The target is a stress-induced protein from Anaerobacillus, or possibly one domain of it.

Target sequence: MGHNDFEKLVQIQVEIADQIIAIENEIEYYEKLEKELVLKRDRELHKKALGCKDEQVETEFAIHYIQVKLQQKKELYDHLRKAFQHRSEEYVQTFCG

Starting minibinder sequence: MSKKEKLLKEVEKELKRLAKKYPSPEGKLPATAILSGLILGREGLLELALQVAGNPEFIKILEEAAKEIKDKKFKKEVEEVIKEIKKQ

The two are predicted to dock like this:
């Protein structure tokens, strides 16, 4: 087991780690945005003034879009964490097995 | 750069330093365990650490790595795992 092999493993793991952190930040951003849109929808319902119907439909569509994106990001996040875990286990088998 | 991204870079630098200082598996495995703890959380660190907890050199090097962690919350988490594996 050469020193260079470990450095390559660390590089790959750090690259996956960077992607995980990036997707965590995106998930957090989309969750915050979803909460803000839900509050906007609630305010629109309370202000249920004549002619506001189109605005409420737009807000509900935006919430749906964000929820779809959030689910896609969470699935990618799970995949990246499994990849990271798998490569960590390969390291253990390579250097300790 | 976020706090976690900064911590990742600090951990990466320390892992490379320890790997050069301790070229055997005992120096390389603590590096991987700490990185797993940062990314996957306490369970990631614990799972890897338990696989080699019977090796006192691994514990020694993990303790050395923990001293260099600047983030108090992460450092405390690593120290707690070290304490737990020493009870095994």
């Amino acid at each position: 087991m050469g020193h260079n092999d470990f450095e390559k493993l660390v590089q790959i793991q750090v690259e996956i780690a960077d992607q995980i952190i990036a997707i965590e930040n995106e998930i957090e951003y989309y969750e915050k945005l979803e909460k803000e849109l839900v509050l906007k929808r609630d305010r629109e319902l309370h202000k249920k003034a004549l002619g506001c119907k189109d605005e409420q439909v737009e807000t509900e569509f935006a919430i749906h879009y964000i929820q779809v994106k959030l689910q896609q990001k969470k699935e990618l996040y799970d995949h990246l964490r499994k990849a990271f875990q798998h490569r960590s286990e390969e390291y253990v088998q390579t250097f300790c097995g | 750069m976020s706090k976690k991204e900064k911590l990742l870079k600090e951990v990466e630098k320390e892992l490379k330093r320890l790997a050069k200082k301790y070229p055997s598996p005992e120096g390389k495995l603590p590096a991987t365990a700490i990185l797993s703890g940062l990314i996957l959380g306490r369970e990631g660190l614990l799972e890897l650490a338990l696989q080699v907890a019977g090796n006192p050199e691994f514990i020694k090097i993990l303790e050395e790595a923990a001293k260099e962690i600047k983030d108090k919350k992460f450092k405390k988490e690593v120290e707690e795992v070290i304490k737990e594996i020493k009870k095994q």

All structures here are computer models, and every effect on binding is predicted from those models rather than measured.

## Trial 1

The binder substitutions Leu8→Thr, Lys20→Thr, Lys28→Arg and Ala31→Phe are together predicted to weaken binding greatly. In the starting design, Leu8 lies against target Ala17, Asp18 and Ile21, and Lys28 against target Phe6, Tyr91 and Phe95. Lys20 and Ala31 only graze the target's His3 and Phe6, respectively. The variant cannot be placed reliably on the target, so its contacts are unknown. Lost hydrophobic surface at position 8 or crowding at position 31 could contribute, but neither is tested alone. The starting design remains the current lead.

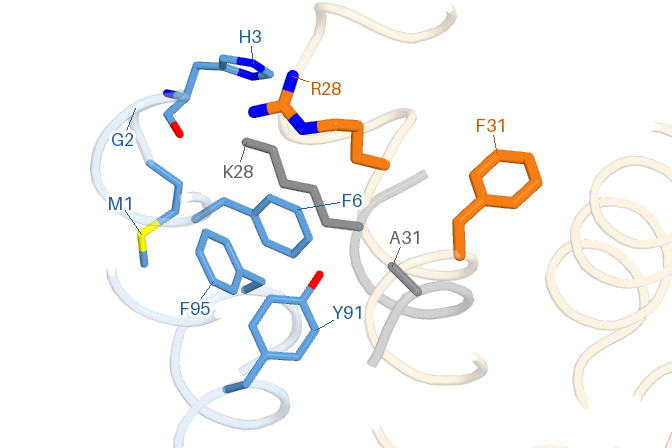
Binder Lys28→Arg and Ala31→Phe, laid onto the earlier pose near target His3, Phe6, Tyr91 and Phe95, with old side chains in gray, new ones in orange and target residues in blue. In every panel, a dashed line is a polar contact in that particular model; the text counts only contacts that most of the models share.

## Trial 2

Glu12→Gln leaves predicted affinity essentially unchanged. Both side chains rest against target Val14, and elsewhere binder Leu29 picks up a contact with target Cys96. Glutamate and glutamine have nearly the same shape, so the charge appears to matter little here. The substitution is not kept.

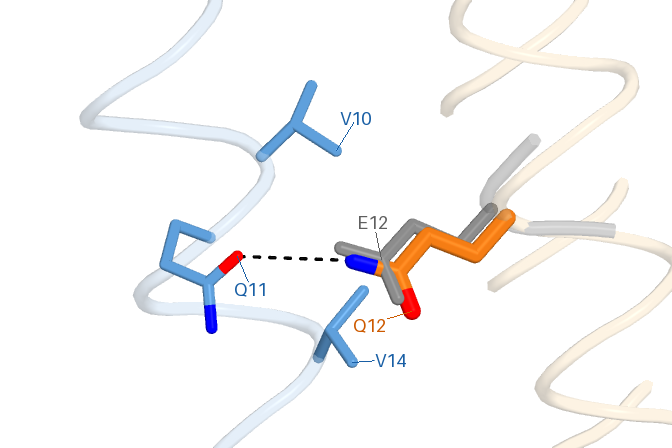
Binder Glu12→Gln with target Val10, Gln11 and Val14.

## Trial 3

With Gln51→Glu, predicted affinity is much lower. The glutamine, in the binder's third helix, touches target Val92, whereas the glutamate variant yields no dependable model of the complex. A charge beside a hydrophobic side chain can be costly, but there are no new contacts to show why this particular design suffers. The starting design stays in place.

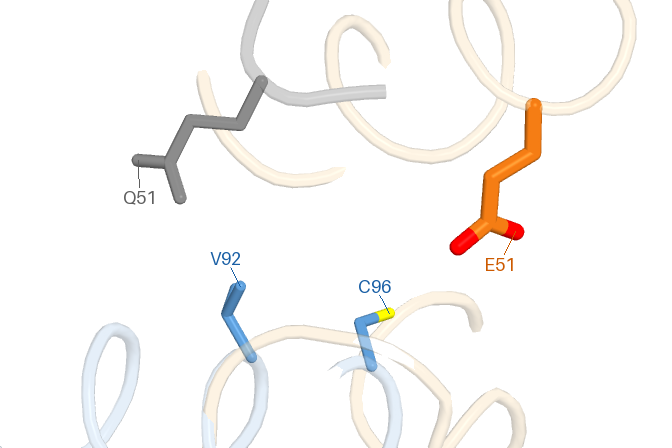
Binder Gln51→Glu, laid onto the earlier pose beside target Val92 and Cys96.

## Trial 4

Glu5→Lys and Thr32→Ile together are predicted to strengthen binding. In the binder's first helix, Lys5 keeps the glutamate's contact with target Ile21 and adds a salt bridge to target Asp18. In the second helix, Ile32 retains the threonine's contacts with target Ser88 and Tyr91 and also reaches Val10 and Gln13, spanning the two target helices. Binder Leu48 additionally meets target Glu89.

Complementary charge and broader hydrophobic packing are both plausible gains, and their shares cannot be separated. Both substitutions are carried into the current lead.

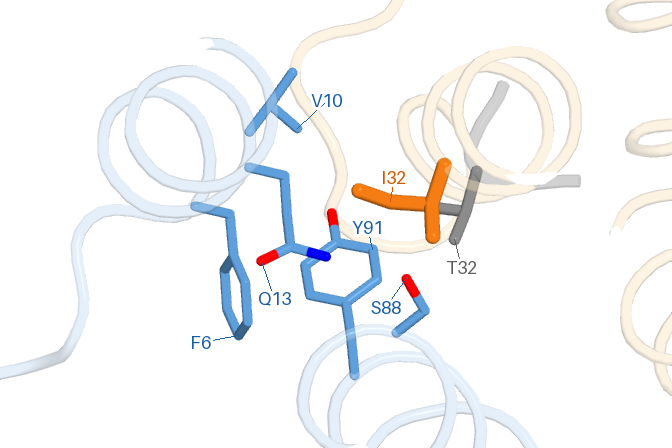
Binder Thr32→Ile among target Val10, Gln13, Ser88 and Tyr91.

## Trial 5

Combining Glu12→Gln, Lys28→Ile, Leu29→Phe and Gln51→Glu is predicted to improve binding. Ile28 keeps the lysine's contacts with target Phe6 and Tyr91 and adds Val10, placing a nonpolar side chain in largely nonpolar surroundings. Phe29 lies against target Val92 and Cys96, where the leucine met Tyr91, Val92 and Phe95. Gln12 and Glu51 still touch target Val14 and Val92, respectively. Binder Ser24 gains a contact with target Phe6, and binder Phe58 with target Cys96.

Positions 28 and 29 are plausible sources of the gain, although neither is isolated. Gln51→Glu, so damaging alone in trial 3, is accommodated here, which suggests that its effect depends on the rest of the binder. All four substitutions enter the current lead.

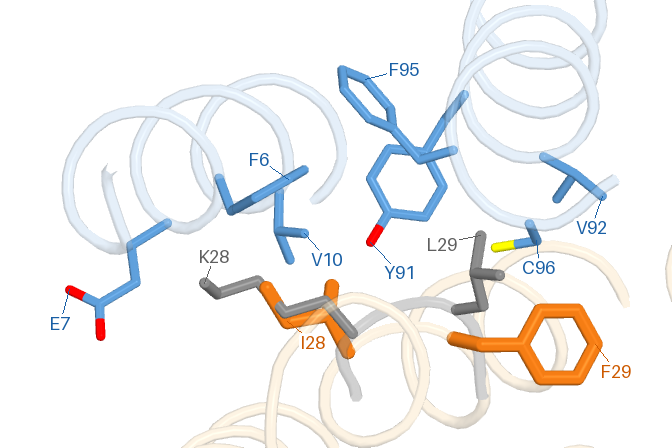
Binder Lys28→Ile and Leu29→Phe with target Phe6, Val10, Tyr91, Val92, Phe95 and Cys96.

## Trial 6

The variant with Lys4→His, Gln12→Val, Ile39→Met and Leu48→His is a far poorer predicted binder. In the current lead, Lys4 touches target Ile21 and forms a salt bridge with Glu24, while Gln12 meets target Val14. Ile39 nestles among target Ala17, Ile20, Ile21 and Phe84, with a backbone hydrogen bond involving Arg81, and Leu48 covers target Ser88, Glu89 and Val92.

No reliable binding mode emerges for the variant. Mostly neutral histidine is a weak replacement for lysine in a salt bridge, and two hydrophobic sites are altered as well, so no single cause can be assigned. None of the substitutions is kept.

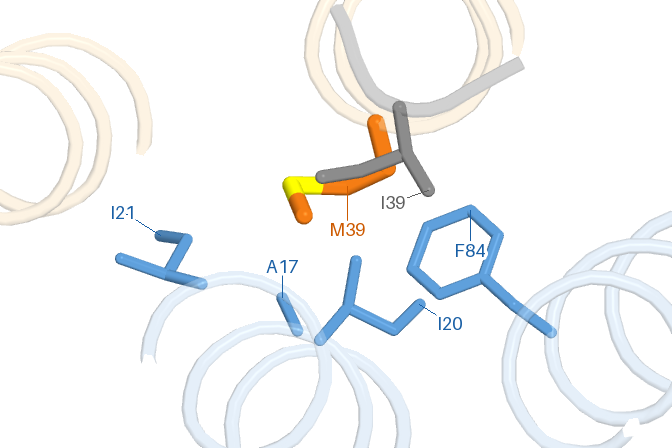
Binder Ile39→Met with target Ala17, Ile20, Ile21 and Phe84.

## Trial 7

Pro23→Lys makes no appreciable difference to predicted binding. The position lies in the loop between the binder's first two helices, and neither residue touches the target consistently, which probably explains the tolerance. The current lead retains proline.

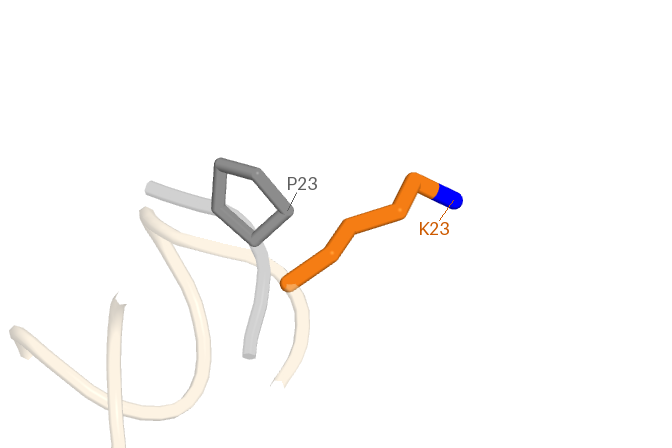
Binder Pro23→Lys, with no target residue near enough to be drawn.

## Trial 8

Ile28→Thr is predicted to stabilize the complex. Isoleucine makes nonpolar contacts with target Phe6, Val10 and Tyr91. Threonine, also branched at its β-carbon, preserves those with Phe6 and Val10 and forms a hydrogen bond with Tyr91. Elsewhere, binder Glu47 comes into contact with target Glu89.

Because the substitution is made alone, the gain belongs to it. The likely reason is that threonine offers a methyl group to the hydrophobic neighbors and a hydroxyl to the tyrosine. Thr28 joins the current lead.

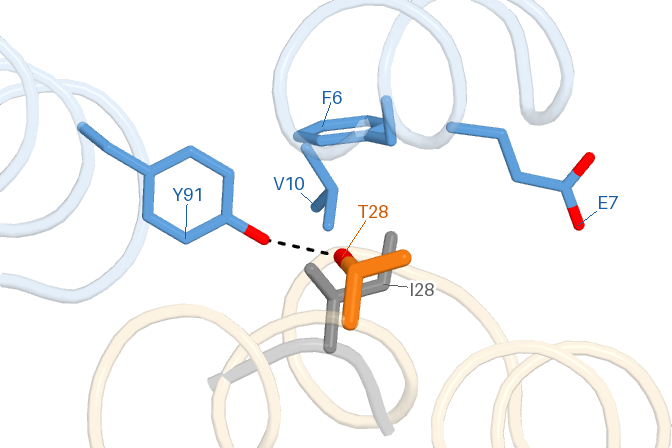
Binder Ile28→Thr with target Phe6, Val10 and Tyr91.

## Trial 9

Predicted affinity is lower with Lys5→Asn and Ala19→Val. Asn5 forms a hydrogen bond to target Asn25 but gives up the lysine's salt bridge to Asp18 and its packing against Asp18 and Ile21. Val19 presses against target Glu7, which the alanine only brushed. Binder Thr28 still touches target Tyr91 but loses its hydrogen bond there and its contact with Val10, and binder Pro25 leaves target Phe6. The new contacts apparently do not repay these losses, and the pair is dropped.

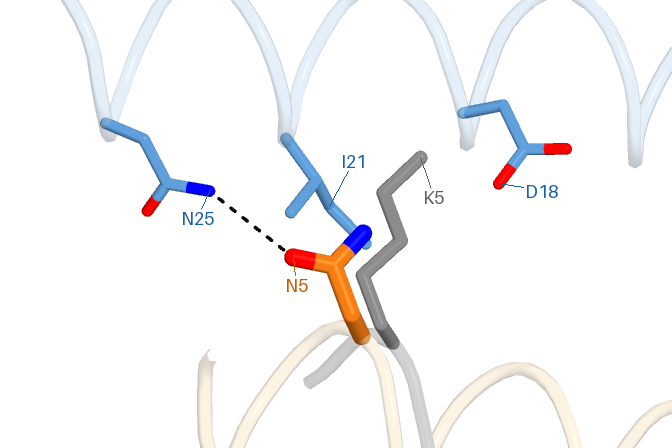
Binder Lys5→Asn with target Asp18, Ile21 and Asn25.

## Trial 10

Leu48→Tyr is predicted to impair binding. The tyrosine keeps the leucine's contacts with target Ser88 and Val92 and adds a hydrogen bond to the Ser88 backbone, but no longer touches Glu89. Binder Thr28 and Ile32 both lose target Val10, and binder Pro25 loses target Phe6. In exchange, binder Ala19 and Ala31 meet that phenylalanine, and binder Ser2 hydrogen-bonds to target Asn25.

Such scattered changes suggest that the larger ring shifts the binder and loosens its central packing, despite the added hydrogen bonds. Leu48 is retained.

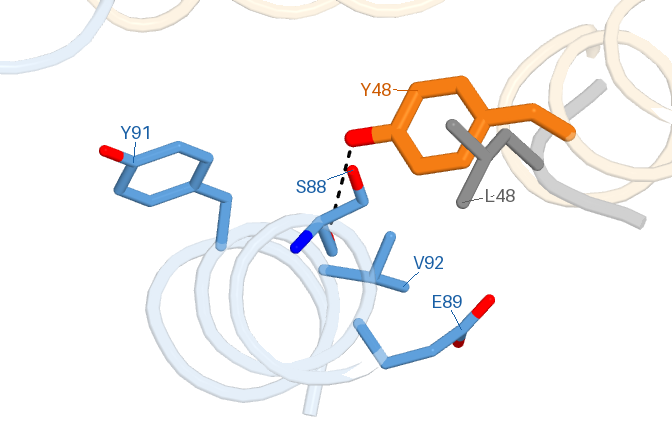
Binder Leu48→Tyr with target Ser88, Glu89, Tyr91 and Val92.

## Trial 11

Lys5→Pro with Val52→Pro is predicted to destabilize the complex severely. Pro5 touches target Ile21 but loses the salt bridge and packing with Asp18. Pro52 meets target Val92 instead of Cys96. Binder Phe58 also leaves target Cys96, and binder Glu47 leaves target Glu89. Both positions are helical, and proline lacks the backbone amide hydrogen that a helix uses for hydrogen bonding, so distortion may compound the lost contacts. The current lead is unchanged.

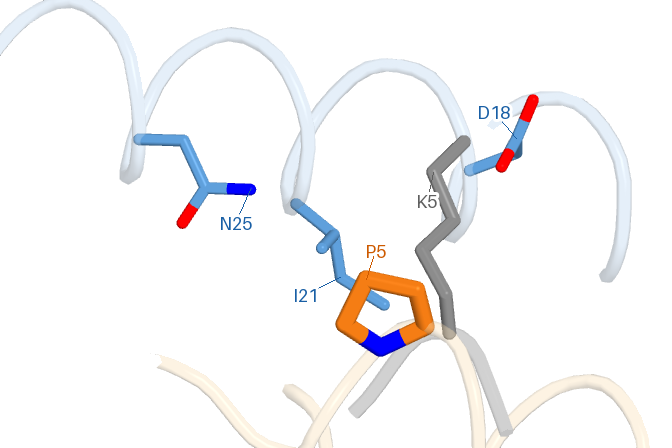
Binder Lys5→Pro with target Asp18, Ile21 and Asn25.

## Trial 12

On its own, Phe29→Arg is predicted to weaken binding sharply. The phenylalanine covers target Val92 and Cys96, and the arginine variant has no trustworthy placement on the target. This nonpolar patch probably cannot compensate for burying a charged group. Phe29 stays.

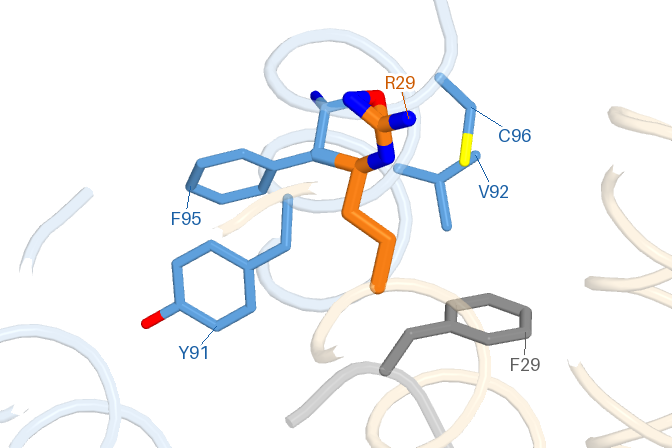
Binder Phe29→Arg with target Tyr91, Val92, Phe95 and Cys96.

## Trial 13

Leu8→Glu and Thr28→Val give a much poorer predicted binder. Leu8 spans target Val14, Ala17, Asp18 and Ile21, whereas glutamate reaches only Asp18 and Ile21 and sets its negative charge beside that of Asp18. Val28 touches target Phe6 and Tyr91, but loses Val10 and has no hydroxyl for the hydrogen bond. Binder Lys5 also loses target Ile21, and binder Glu47 loses target Glu89. Repulsion, reduced packing and the missing hydrogen bond may all contribute. Neither substitution is carried forward.

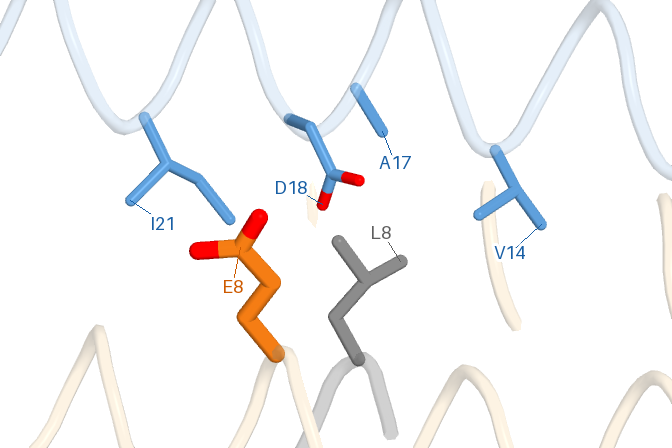
Binder Leu8→Glu with target Val14, Ala17, Asp18 and Ile21.

## Trial 14

Predicted affinity is far lower with Leu48→Gln and Val52→Glu. In the current lead, these neighbors on the third helix cover target Ser88, Glu89 and Val92 (Leu48) and Cys96 (Val52). The variant's position on the target is too uncertain to read contacts from. Making this hydrophobic face polar, with an added negative charge, is a plausible cause. Both original residues are kept.

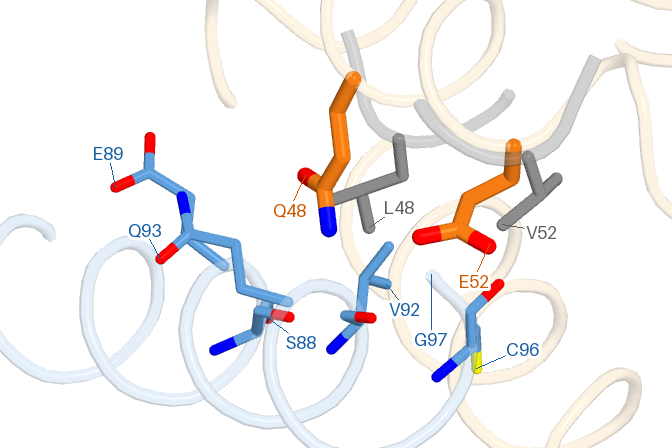
Binder Leu48→Gln and Val52→Glu, laid onto the earlier pose beside target Ser88, Glu89, Val92 and Cys96.

## Trial 15

Ala19→Glu together with Leu48→Tyr is predicted to impair binding heavily. Where alanine skimmed target His3 and Glu7, Glu19 brings a negative charge close to Glu7. Tyr48 again touches target Ser88 and Val92 but not Glu89. Binder Phe29 moves from target Val92 toward Tyr91 and Phe95, binder Phe58 and Glu47 lose target Cys96 and Glu89, respectively, and binder Ser2 hydrogen-bonds to target Asn25.

The decline exceeds that of Leu48→Tyr alone, suggesting an extra penalty from repulsion at position 19. The current lead stands.

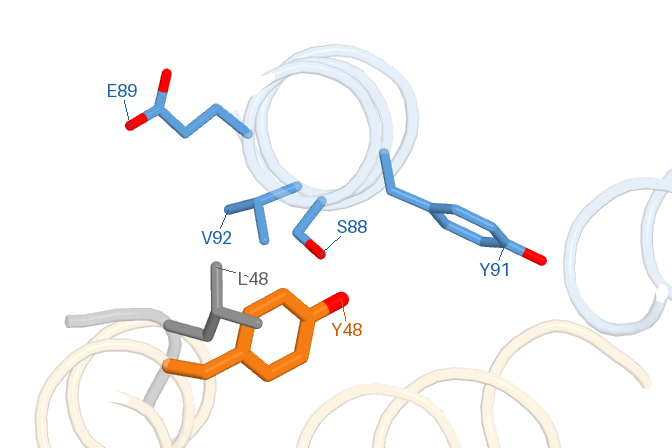
Binder Leu48→Tyr beside target Ser88, Glu89 and Val92.

## Trial 16

The set Gln12→Ile, Ile32→Tyr, Leu35→Phe and Glu51→Ala is predicted to destabilize the complex greatly. Ile12 adds target Val10 to the Val14 contact, and Phe35 adds target Ala17 to the leucine's contacts with Gln13, Val14 and Phe84. Tyr32 hydrogen-bonds to target Gln13 and Ser88 and still touches Tyr91, but loses Val10. Ala51 scarcely reaches target Val92. Binder Leu40 gains a backbone hydrogen bond involving target Arg81.

Meanwhile, binder Lys5 loses its salt bridge to target Asp18, and binder Leu8 loses target Ala17 and Asp18. The two central rings may push the first helix away, although the contacts do not establish this. The set is discarded.

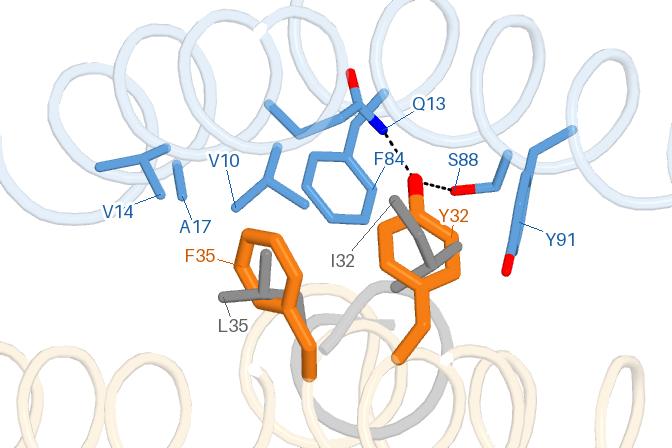
Binder Ile32→Tyr and Leu35→Phe among target Val10, Gln13, Val14, Ala17, Phe84, Ser88 and Tyr91.

## Trial 17

Thr28→Lys and Phe29→Leu, which restore the starting residues, make predicted affinity much lower. Lys28 touches only target Phe6, without the Val10 contact or the hydrogen bond to Tyr91, and Leu29 keeps target Val92 but not Cys96. Binder Ser24 and Pro25 both lose target Phe6, and binder Leu35 loses target Gln13. The result supports the value of Thr28 and Phe29 as a pair, and both remain in the current lead.

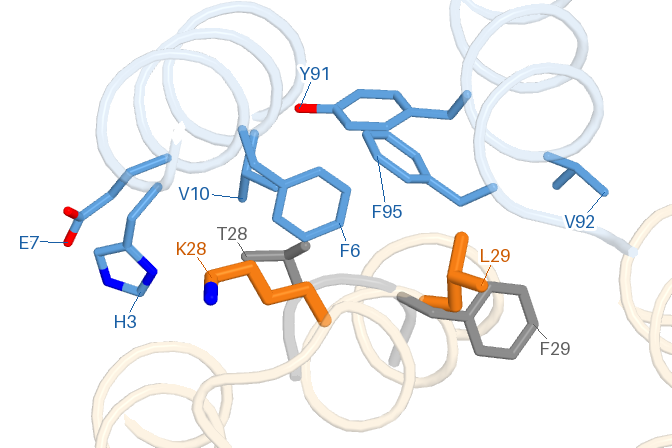
Binder Thr28→Lys and Phe29→Leu with target Phe6, Val10, Tyr91, Val92 and Phe95.

## Trial 18

Ala19→Met, Ser24→Ala, Leu48→Phe and Glu51→Lys are jointly predicted to weaken binding. Met19 reaches target Val10, and Ala24 preserves the serine's contact with target Phe6. Phe48 keeps target Ser88 and Val92 but loses Glu89, while Lys51 trades the Val92 contact for a salt bridge to Glu89. Binder Phe29 gains target Tyr91 and Phe95, and binder Ser2 hydrogen-bonds to target Asn25.

However, binder Thr28 and Ile32 lose target Val10, and binder Leu40 loses target Gln85. The Val10 losses echo trial 10, hinting again that a ring at position 48 disturbs the fit. None of the four is kept.

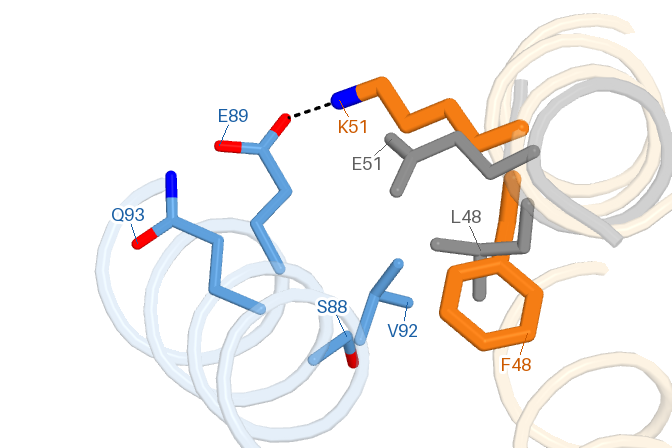
Binder Leu48→Phe and Glu51→Lys with target Ser88, Glu89, Val92 and Gln93.

## Trial 19

With Leu15→Val and Glu51→Val, predicted affinity stays about the same. Val15 maintains the leucine's contact with target Val10, Val51 maintains the glutamate's contact with target Val92, and binder Ala19 settles against target Glu7. Both positions seem to accept valine, though offsetting effects cannot be excluded. The current lead is retained.

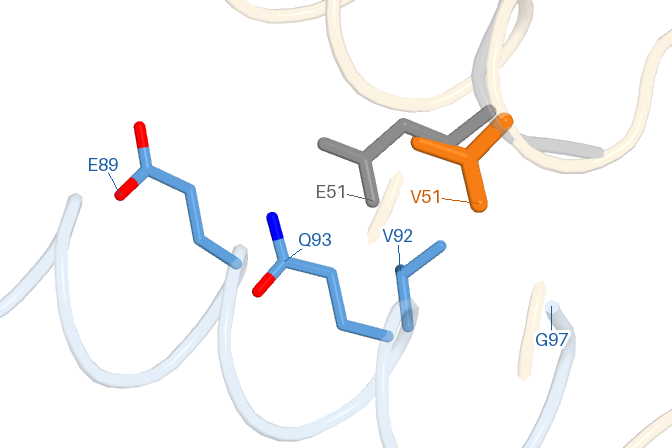
Binder Glu51→Val with target Glu89, Val92 and Gln93.

## The final design and what the target favors

The best design overall comes from trial 8 and differs from the start by Glu5→Lys, Glu12→Gln, Lys28→Thr, Leu29→Phe, Thr32→Ile and Gln51→Glu. It is a far better predicted binder than the starting design, and its interface is modelled with confidence.

Final sequence: MSKKKKLLKEVQKELKRLAKKYPSPEGTFPAIAILSGLILGREGLLELALEVAGNPEFIKILEEAAKEIKDKKFKKEVEEVIKEIKKQ

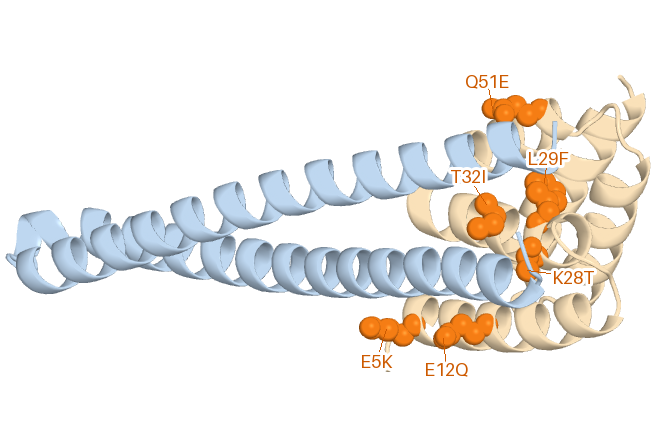
The whole final complex, with the target in pale blue, the binder in pale orange and the side chains that differ from the start as orange spheres.

The predictions favor a binder that covers the nonpolar surface of two target helices with aliphatic side chains of moderate size. Binder Leu8 lies over target Val14, Ala17 and Ile21, while binder Ile32, Leu35 and Ile39 bridge the helices from target Val10 and Tyr91 to Ile21 and Phe84. Binder Leu40 continues this surface, and Phe29, Leu48, Val52 and Phe58 surround target Val92 and Cys96. The clearest single-substitution evidence supports leucine over tyrosine at position 48, phenylalanine over arginine at 29, and threonine over isoleucine at 28.

Polar groups are favored where they have a partner and preserve packing. Binder Thr28 and Ser36 hydrogen-bond to target Tyr91 and Ser88, and binder Lys4 and Lys5 pair with target Glu24 and Asp18, although Lys4, Lys5 and Ser36 are never tested alone. Binder position 23 tolerates lysine, position 12 takes glutamate or glutamine, and position 51 depends on context.

The predictions disfavor charge at binder position 29 and, with less certainty because the substitutions come in groups, acidic residues at 8 and 19 near target Asp18 and Glu7, proline in the contacting helices, and polar side chains at 48 and 52. Large rings at 48, and possibly at 32 and 35, are also best avoided, since their added hydrogen bonds or contacts come with lost packing elsewhere.